# Reshaping a nanobody against ammonia monooxygenase

The target is a bacterial protein annotated as ammonia monooxygenase, possibly a single domain of it. Its site is built mostly from strands, with adjoining loops, and mixes aromatic and aliphatic side chains with accessible backbone groups.

Target sequence: MPKFSAVELSKIEDRKGMAFQCPGCGCAHFVQINPKFSPCWQFNGDVERPTVSPSILVKTRWADEHKVCHSFVKDGQIQFLGDCTHALAGKTVEIPDWED

Starting nanobody (VHH): DVQLVESGGGLVQPGGSLRLSCAASGFTFRLYTMGWFRQAPGKEREFIGAITYYGGYTFYAVSVKGRFTISRDNSKNTLYLQMNSLRPEDTAVYYCAAEMPIAGAEENLRYWGQGTLVTVSS

Computed backbone of the complex, before any changes:
Amino acid sequence: MPKFSAVELSKIEDRKGMAFQCPGCGCAHFVQINPKFSPCWQFNGDVERPTVSPSILVKTRWADEHKVCHSFVKDGQIQFLGDCTHALAGKTVEIPDWED
Amino acid sequence: DVQLVESGGGLVQPGGSLRLSCAASGFTFRLYTMGWFRQAPGKEREFIGAITYYGGYTFYAVSVKGRFTISRDNSKNTLYLQMNSLRPEDTAVYYCAAEMPIAGAEENLRYWGQGTLVTVSS
Repeated sequence: MPKFSAVELSKIEDRKGMAFQCPGCGCAHFVQINPKFSPCWQFNGDVERPTVSPSILVKTRWADEHKVCHSFVKDGQIQFLGDCTHALAGKTVEIPDWED
Repeated sequence: DVQLVESGGGLVQPGGSLRLSCAASGFTFRLYTMGWFRQAPGKEREFIGAITYYGGYTFYAVSVKGRFTISRDNSKNTLYLQMNSLRPEDTAVYYCAAEMPIAGAEENLRYWGQGTLVTVSS
């Protein structure tokens, strides 16, 4: 079952890339693999056992709290760094299968 | 084009209830974290709550916790806000928002609705 999915965020922006379900944040994350956009990640092309580089840093702010999700994705696993603000900080887990 | 259209606003007495809807189009709804904000006259926009797709996690501001409930129907591309035990201080324009966290971005992709007015008055 794929863990990464090719997605289009908005037809207006024609913004296509890869998404996955982040088990730490409980939401989807979007990773840009098209070098036309910056920043851009290297992706091994394997949607079932994805590897991307470099690390992924996502910052969000909904309730005046800084939320940080910082990770490495390798061979279908996500390794969360210690600076994550969610419960999986410092842990490595499987990326969930992408649900359509 | 991306659209978020709020509806269901109106006049309600204190202690009453109201249900808001937000109809979404022009983007892949299920991928986005959806949220509600409000803005009272002369005040800054205030976060109310959000709901994620993964695990159905909801998150609420302290001011509305226990009174407001956020839900979504991904098959209808619609976000809901159930407001109970309404107070005069809940009077505001209520806005729907959608956000996709983007790796490495200074700002995440976020869309806003035009708002729907809720007035709580006796």

Every structure and outcome here comes from computation, with nothing measured. Residues are numbered sequentially along each chain, not by an antibody scheme.

At the start, the binder's CDR1 loop meets target Val7 and Trp98, CDR2 lies against target Gly26 and Cys27, and CDR3 pairs with the backbone of target Phe30 and Leu57. Several binder residues surround target Trp62. Each step alters the template, meaning the best design so far, and every swap is in the binder.

## 1. Position 109

Glutamate in place of Leu109, in CDR3, sends predicted affinity sharply up. Both side chains rest against target Leu9, so the local contact does not explain the gain. Elsewhere, binder Arg30 gains a backbone hydrogen bond to target Gln21 and contact with target Glu99, and binder Tyr57 bonds to the backbone of target Pro23. These may outweigh the lost links from binder Tyr32 and Thr52 to target Leu9 and Cys27. Glu109 enters the template.

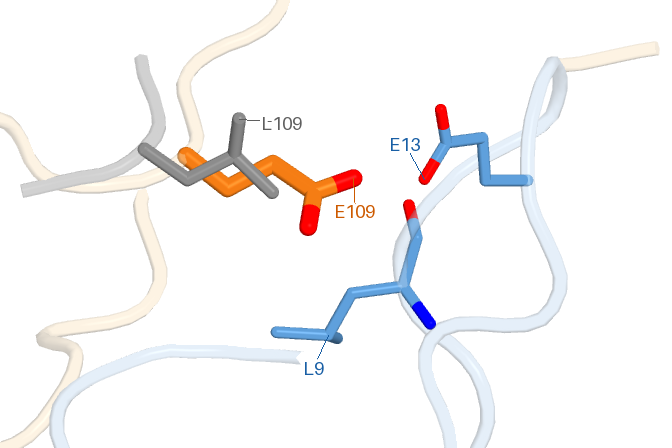
Glutamate (orange) in place of Leu109 (gray), with target Leu9 and Glu13 in blue. The close-ups each come from a single predicted structure, whose polar contacts are dashed; the text follows the consensus of the predictions, so the two can differ.

## 2. Positions 33 and 103

With tryptophan in place of Thr33 in CDR1 and valine in place of Ala103 in CDR3, predicted binding comes out much weaker than for the template. The tryptophan keeps target Trp62 and adds Cys27. The valine touches more hydrophobic residues but loses alanine's backbone hydrogen bond with target Phe30. Extra contact may be poor compensation for that bond, though neither swap is tested alone. Both are dropped.

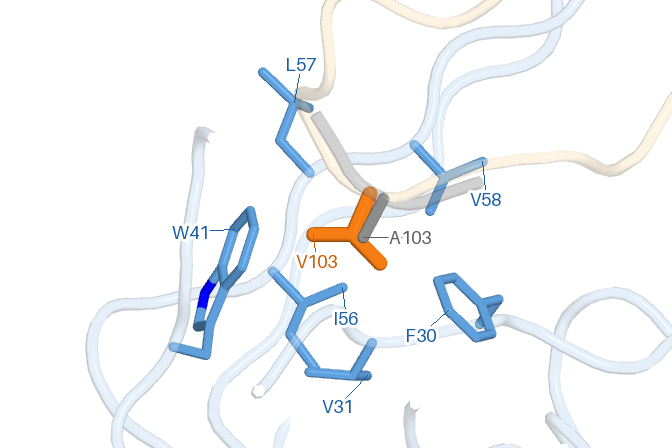
Valine in place of Ala103, with target Phe30, Val31, Trp41, Ile56 and Val58.

## 3. Position 100

The change is leucine in place of Met100, in CDR3, and the binder's modelled hold becomes tighter. In the template, methionine touches target Leu9 and Phe30; leucine keeps both and also meets target Ala28. Its branched, less flexible side chain plausibly fits this hydrophobic patch more snugly. Leu100 joins Glu109 in the template.

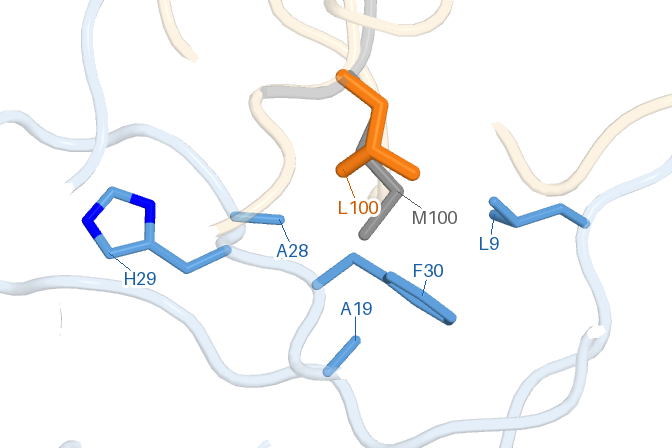
Leucine in place of Met100, with target Leu9, Ala28 and Phe30.

## 4. Position 102

Leucine in place of Ile102, in CDR3, leaves predicted affinity about level. Either isomer lies against target Phe30. Binder Leu100 loses its contact with that residue, and binder Pro101 loses its backbone bond to it and its contact with target Cys27, at no evident cost. The template keeps Ile102.

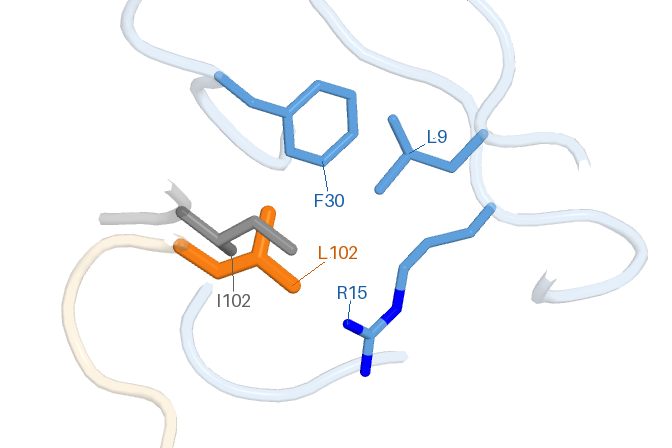
Leucine in place of Ile102, with target Leu9, Arg15 and Phe30.

## 5. Positions 33 and 50

With serine in place of Thr33 and leucine in place of Ala50, in CDR2, computed binding comes out weaker than for the template. Both original residues touch target Trp62. Leucine still does, but serine, lacking threonine's methyl group, only grazes target Cys27. Binder Tyr53 also leaves target Gln21. Either swap could be disturbing the fit around the target's tryptophan, and neither is kept.

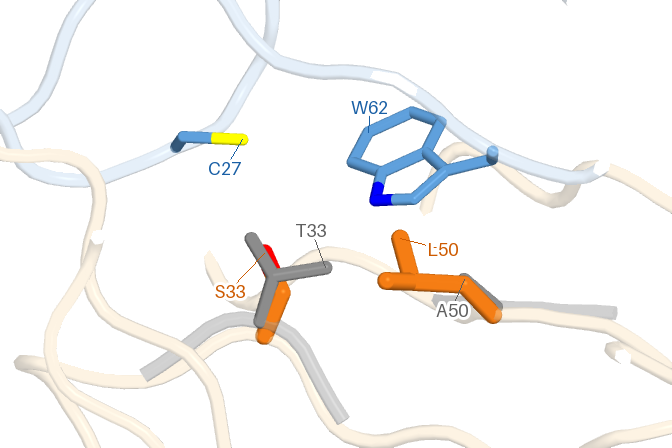
Serine in place of Thr33 and leucine in place of Ala50, with target Cys27 and Trp62.

## 6. Positions 53 and 106

This step puts asparagine in place of Tyr53 in CDR2 and threonine in place of Glu106 in CDR3, and the predicted hold is looser. Tyrosine leans on target Gln21, whereas asparagine hydrogen-bonds to it and to the backbone of target Ala28. Position 106 has no lasting contact either way. Binder Arg30 loses its hydrogen bonds to target Gln21 and Trp98, so the new bonds may come at a neighbour's expense. The template stands.

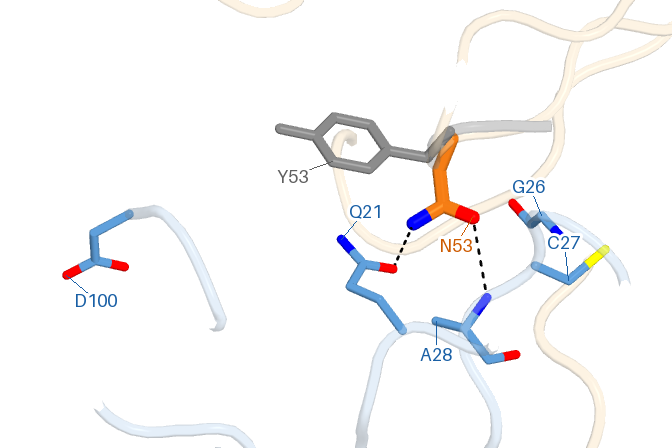
Asparagine in place of Tyr53, with target Gln21, Cys27 and Ala28.

## 7. Positions 54 and 104

Tryptophan in place of Tyr54 in CDR2, together with tyrosine in place of Gly104 in CDR3, sends predicted affinity far down. Tyr104 retains the backbone bond with target Leu57 and adds target Pro39, Trp41 and Ser55. Trp54 engages target Gln21 and Trp98 but gives up target Pro23, Pro96 and the backbone pairing with Gly26. Binder Arg30's hydrogen bonds also go. These losses probably dominate, although the swaps cannot be judged separately. Both are discarded.

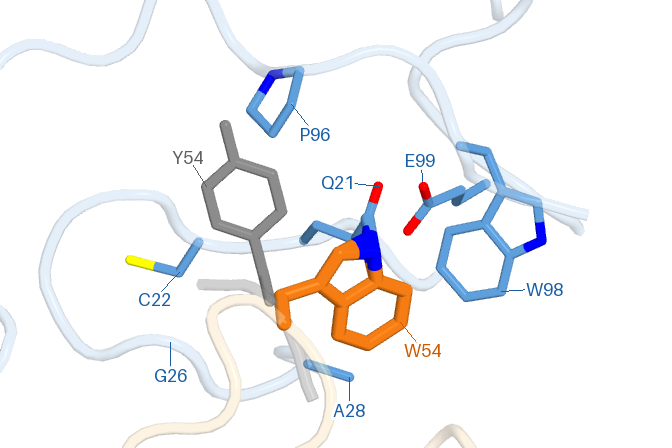
Tryptophan in place of Tyr54, with target Gln21, Gly26, Pro96 and Trp98.

## 8. Position 31

With glutamine in place of Leu31, in CDR1, modelled binding comes out weaker than for the template. Leucine spans target Val7 and Trp98, while glutamine touches only the latter. A polar amide is likely a poorer partner for this nonpolar surface. Leu31 stays.

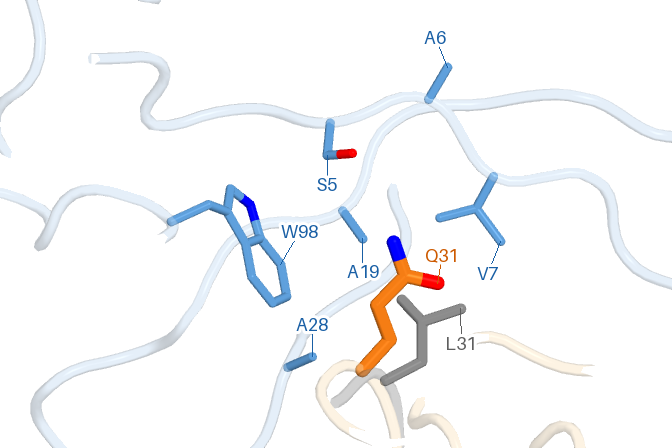
Glutamine in place of Leu31, with target Val7 and Trp98.

## 9. Position 52

The swap is aspartate in place of Thr52, in CDR2, and the computed hold is much looser. Threonine sits against target Gly26, which aspartate scarcely reaches. Despite some new contacts elsewhere, binder Arg30 loses its hydrogen bonds and binder Tyr54 leaves target Pro23. A carboxylate is costly to shield from water, which may unsettle this close approach. Thr52 stays.

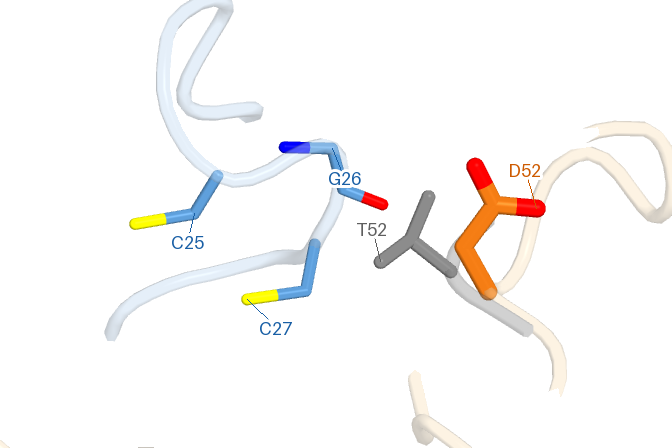
Aspartate in place of Thr52, with target Cys25, Gly26 and Cys27.

## 10. Position 103

Phenylalanine in place of Ala103 brings predicted affinity down. The ring touches target Pro39 and Trp41, but alanine's contact with target Val31 disappears, as do the backbone bonds from binder positions 101 and 103 to target Phe30. Valine also lost the bond from position 103, suggesting that larger side chains keep the backbones apart. The template retains alanine.

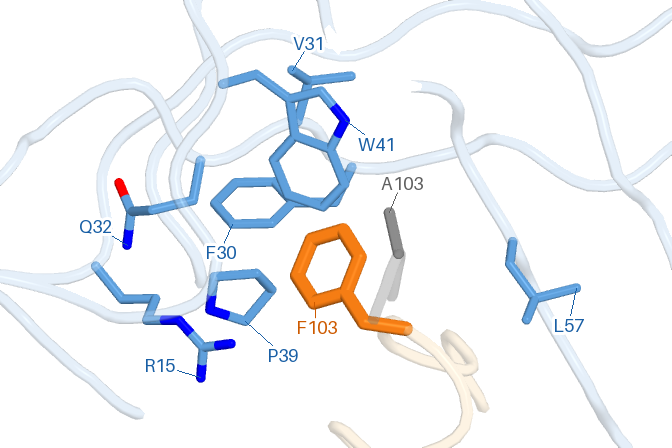
Phenylalanine in place of Ala103, with target Phe30, Val31, Pro39 and Trp41.

## 11. Position 33

With proline in place of Thr33, predicted binding comes out far weaker than for the template. Proline keeps target Trp62 and adds Cys27, yet nearby binder Arg30 lets go of target Gln21 and Trp98. Proline restricts the backbone and has no amide hydrogen, so it may distort CDR1. It is not carried forward.

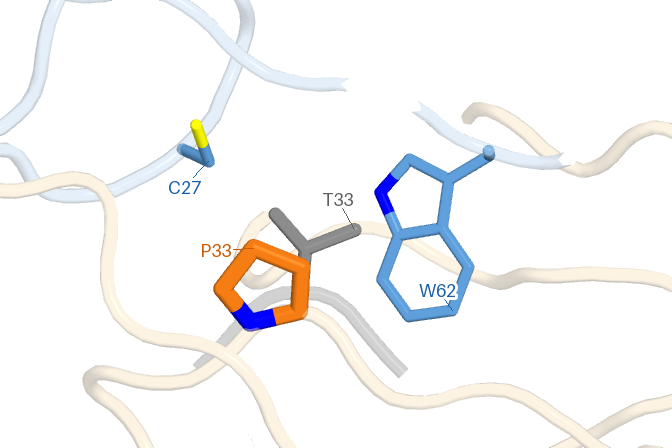
Proline in place of Thr33, with target Cys27 and Trp62.

## 12. Position 110

The change is glutamine in place of Arg110, in CDR3, and the modelled hold is neither clearly tighter nor looser. Arginine only brushes target Arg61 and Trp62, and glutamine brushes the latter. Binder Glu99 gains target Thr60 while binder Thr33 loses target Trp62. The charge at this peripheral position seems to matter little. The template is unchanged.

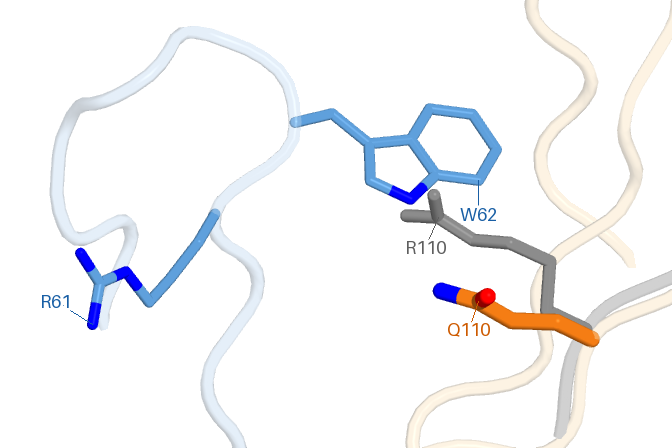
Glutamine in place of Arg110, with target Arg61 and Trp62.

## 13. Position 31

Tryptophan in place of Leu31 sends predicted affinity steeply down. Like leucine, it touches target Val7 and Trp98, but adjacent binder Arg30 loses its hydrogen bond to the backbone of target Trp98. The bulky indole may crowd that part of the interface. Leucine remains.

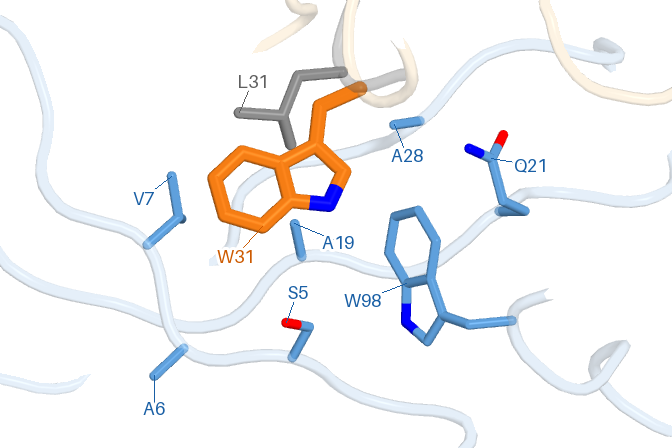
Tryptophan in place of Leu31, with target Val7, Gln21 and Trp98.

## 14. Position 31

With isoleucine in place of Leu31, computed binding comes out much weaker than for the template. Target Val7 and Trp98 remain in contact and binder Thr52 gains contacts, but binder Arg30 loses its hydrogen bonds. Isoleucine branches closer to the backbone, which may shift the loop. Taken with glutamine and tryptophan, this suggests that shape matters here as well as hydrophobicity. Leu31 is retained.

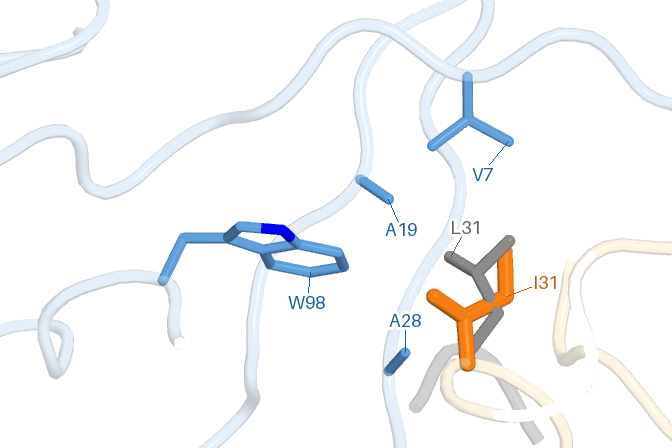
Isoleucine in place of Leu31, with target Val7, Ala19, Ala28 and Trp98.

## 15. Position 52

This step puts asparagine in place of Thr52, and the predicted hold is far looser. Contact with target Gly26 survives, but binder Arg30 leaves target Gln21 and Trp98 and touches target Asp100. Because asparagine is neutral, charge alone cannot explain both this result and aspartate's; threonine's compact shape may be what suits the position. The swap is dropped.

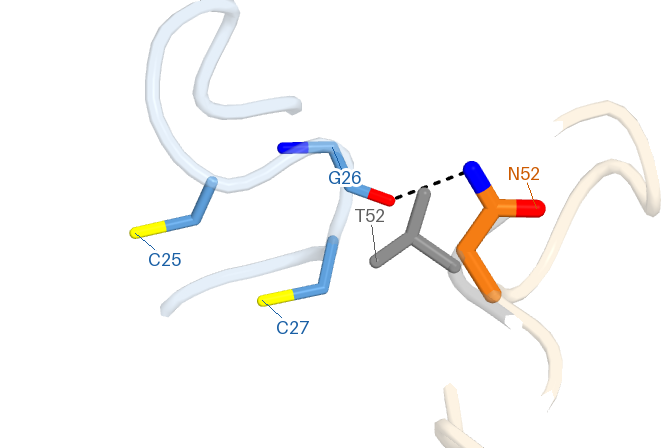
Asparagine in place of Thr52, with target Cys25, Gly26 and Cys27.

## 16. Positions 55 and 101

Leucine in place of Gly55 in CDR2, together with glutamine in place of Pro101 in CDR3, moves predicted affinity up. Where glycine has no stable contact, leucine covers target Pro23 and Gly26 and pairs with the latter's backbone. Glutamine keeps proline's contact with target Val58 and backbone bond with Phe30, leaves Cys27, and adds hydrogen bonds to target His29 and Thr60.

Binder Thr52 also gains target Cys27 and a bond to the backbone of Gly26, while binder Tyr53 and Tyr54 release target Gln21 and Pro23, respectively. Either swap or both could supply the benefit, and both enter the template.

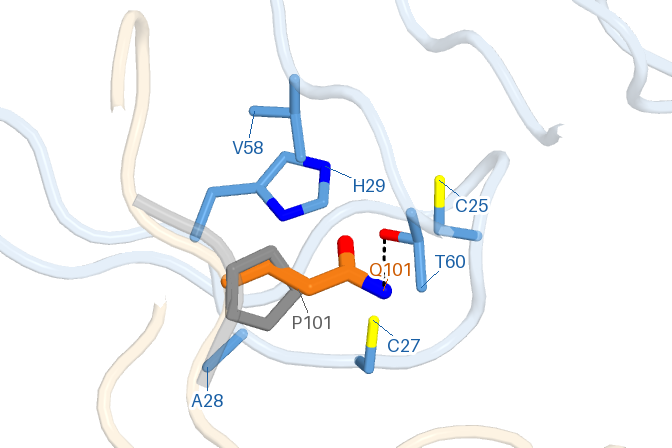
Glutamine in place of Pro101, with target His29, Val58 and Thr60.

## 17. Position 52

With methionine in place of Thr52, modelled binding comes out weaker than for the new template. Methionine still lies against target Gly26 and Cys27, but threonine's hydrogen bond to the target backbone is lost. A long side chain without a hydroxyl appears less suited to this spot. Thr52 remains.

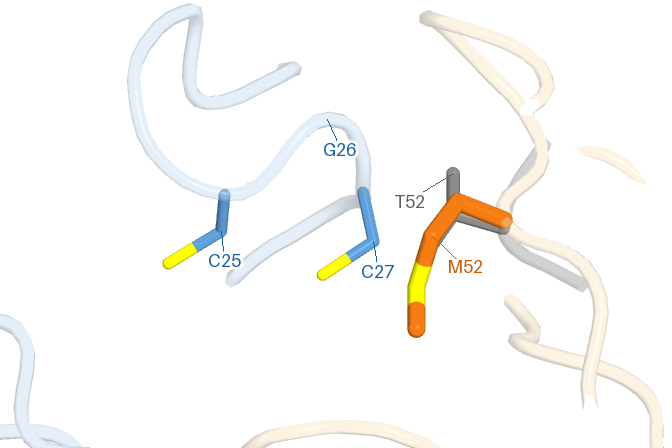
Methionine in place of Thr52, with target Cys25, Gly26 and Cys27.

## 18. Position 107

The swap is aspartate in place of Glu107, in CDR3, and the expected hold is about the same. Neither residue makes a persistent target contact, so shortening the side chain while keeping its charge probably alters little. The template keeps Glu107.

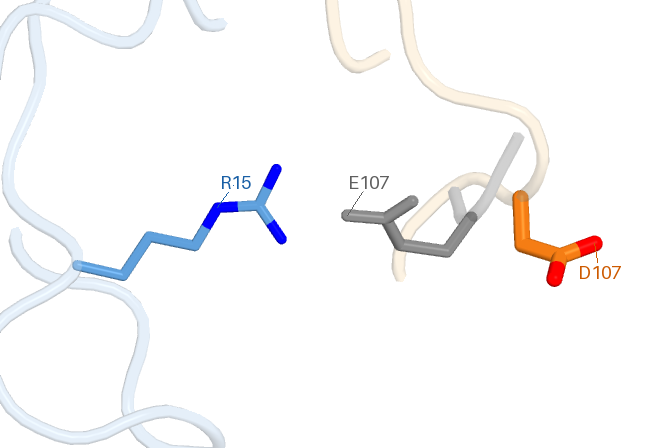
Aspartate in place of Glu107, with target Arg15.

## The resulting design

The best design overall is the template from step 16. It carries Leu55, Leu100, Gln101 and Glu109 and is predicted to bind far more strongly than the starting nanobody.

Final sequence: DVQLVESGGGLVQPGGSLRLSCAASGFTFRLYTMGWFRQAPGKEREFIGAITYYLGYTFYAVSVKGRFTISRDNSKNTLYLQMNSLRPEDTAVYYCAAELQIAGAEENERYWGQGTLVTVSS

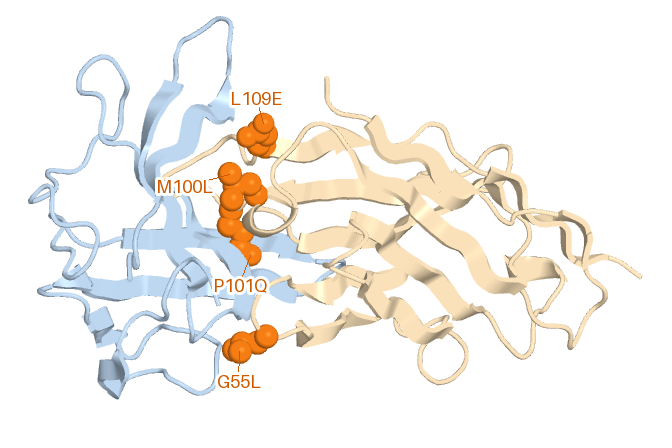
The whole final complex, with the target pale blue, the binder pale orange and side chains that differ from the start as orange spheres.

## What this target wants from a binder

The predictions favor backbone pairing supported by closely fitted side chains. In CDR3, binder positions 101 and 103 pair with target Phe30, and binder Gly104 pairs with target Leu57. Small alanine is preferred at 103, and leucine at 100 suits the patch formed by target Leu9, Ala28 and Phe30. Glutamate is strongly favored over leucine at 109, for reasons the local contacts leave open.

In CDR2, the models favor compact threonine at 52 and keep Tyr54, both against target Gly26. Nonpolar Leu55 and hydrogen-bonding Gln101 in the binder are supported as a pair. In CDR1, leucine at 31 best fits target Val7 and Trp98, while binder Thr33 joins Phe47 and Ala50 around target Trp62. Binder Arg30 is never swapped, but its hydrogen bonds to target Gln21 and Trp98 often vanish when predicted binding weakens.

The predictions argue against bulk at binder position 103, proline at 33, and even similar-sized replacements at 31 and 52. They tolerate the modest swaps tried at 102, 107 and 110, and generally disfavor extra side-chain contact that comes at the cost of existing hydrogen bonds to the target's backbone.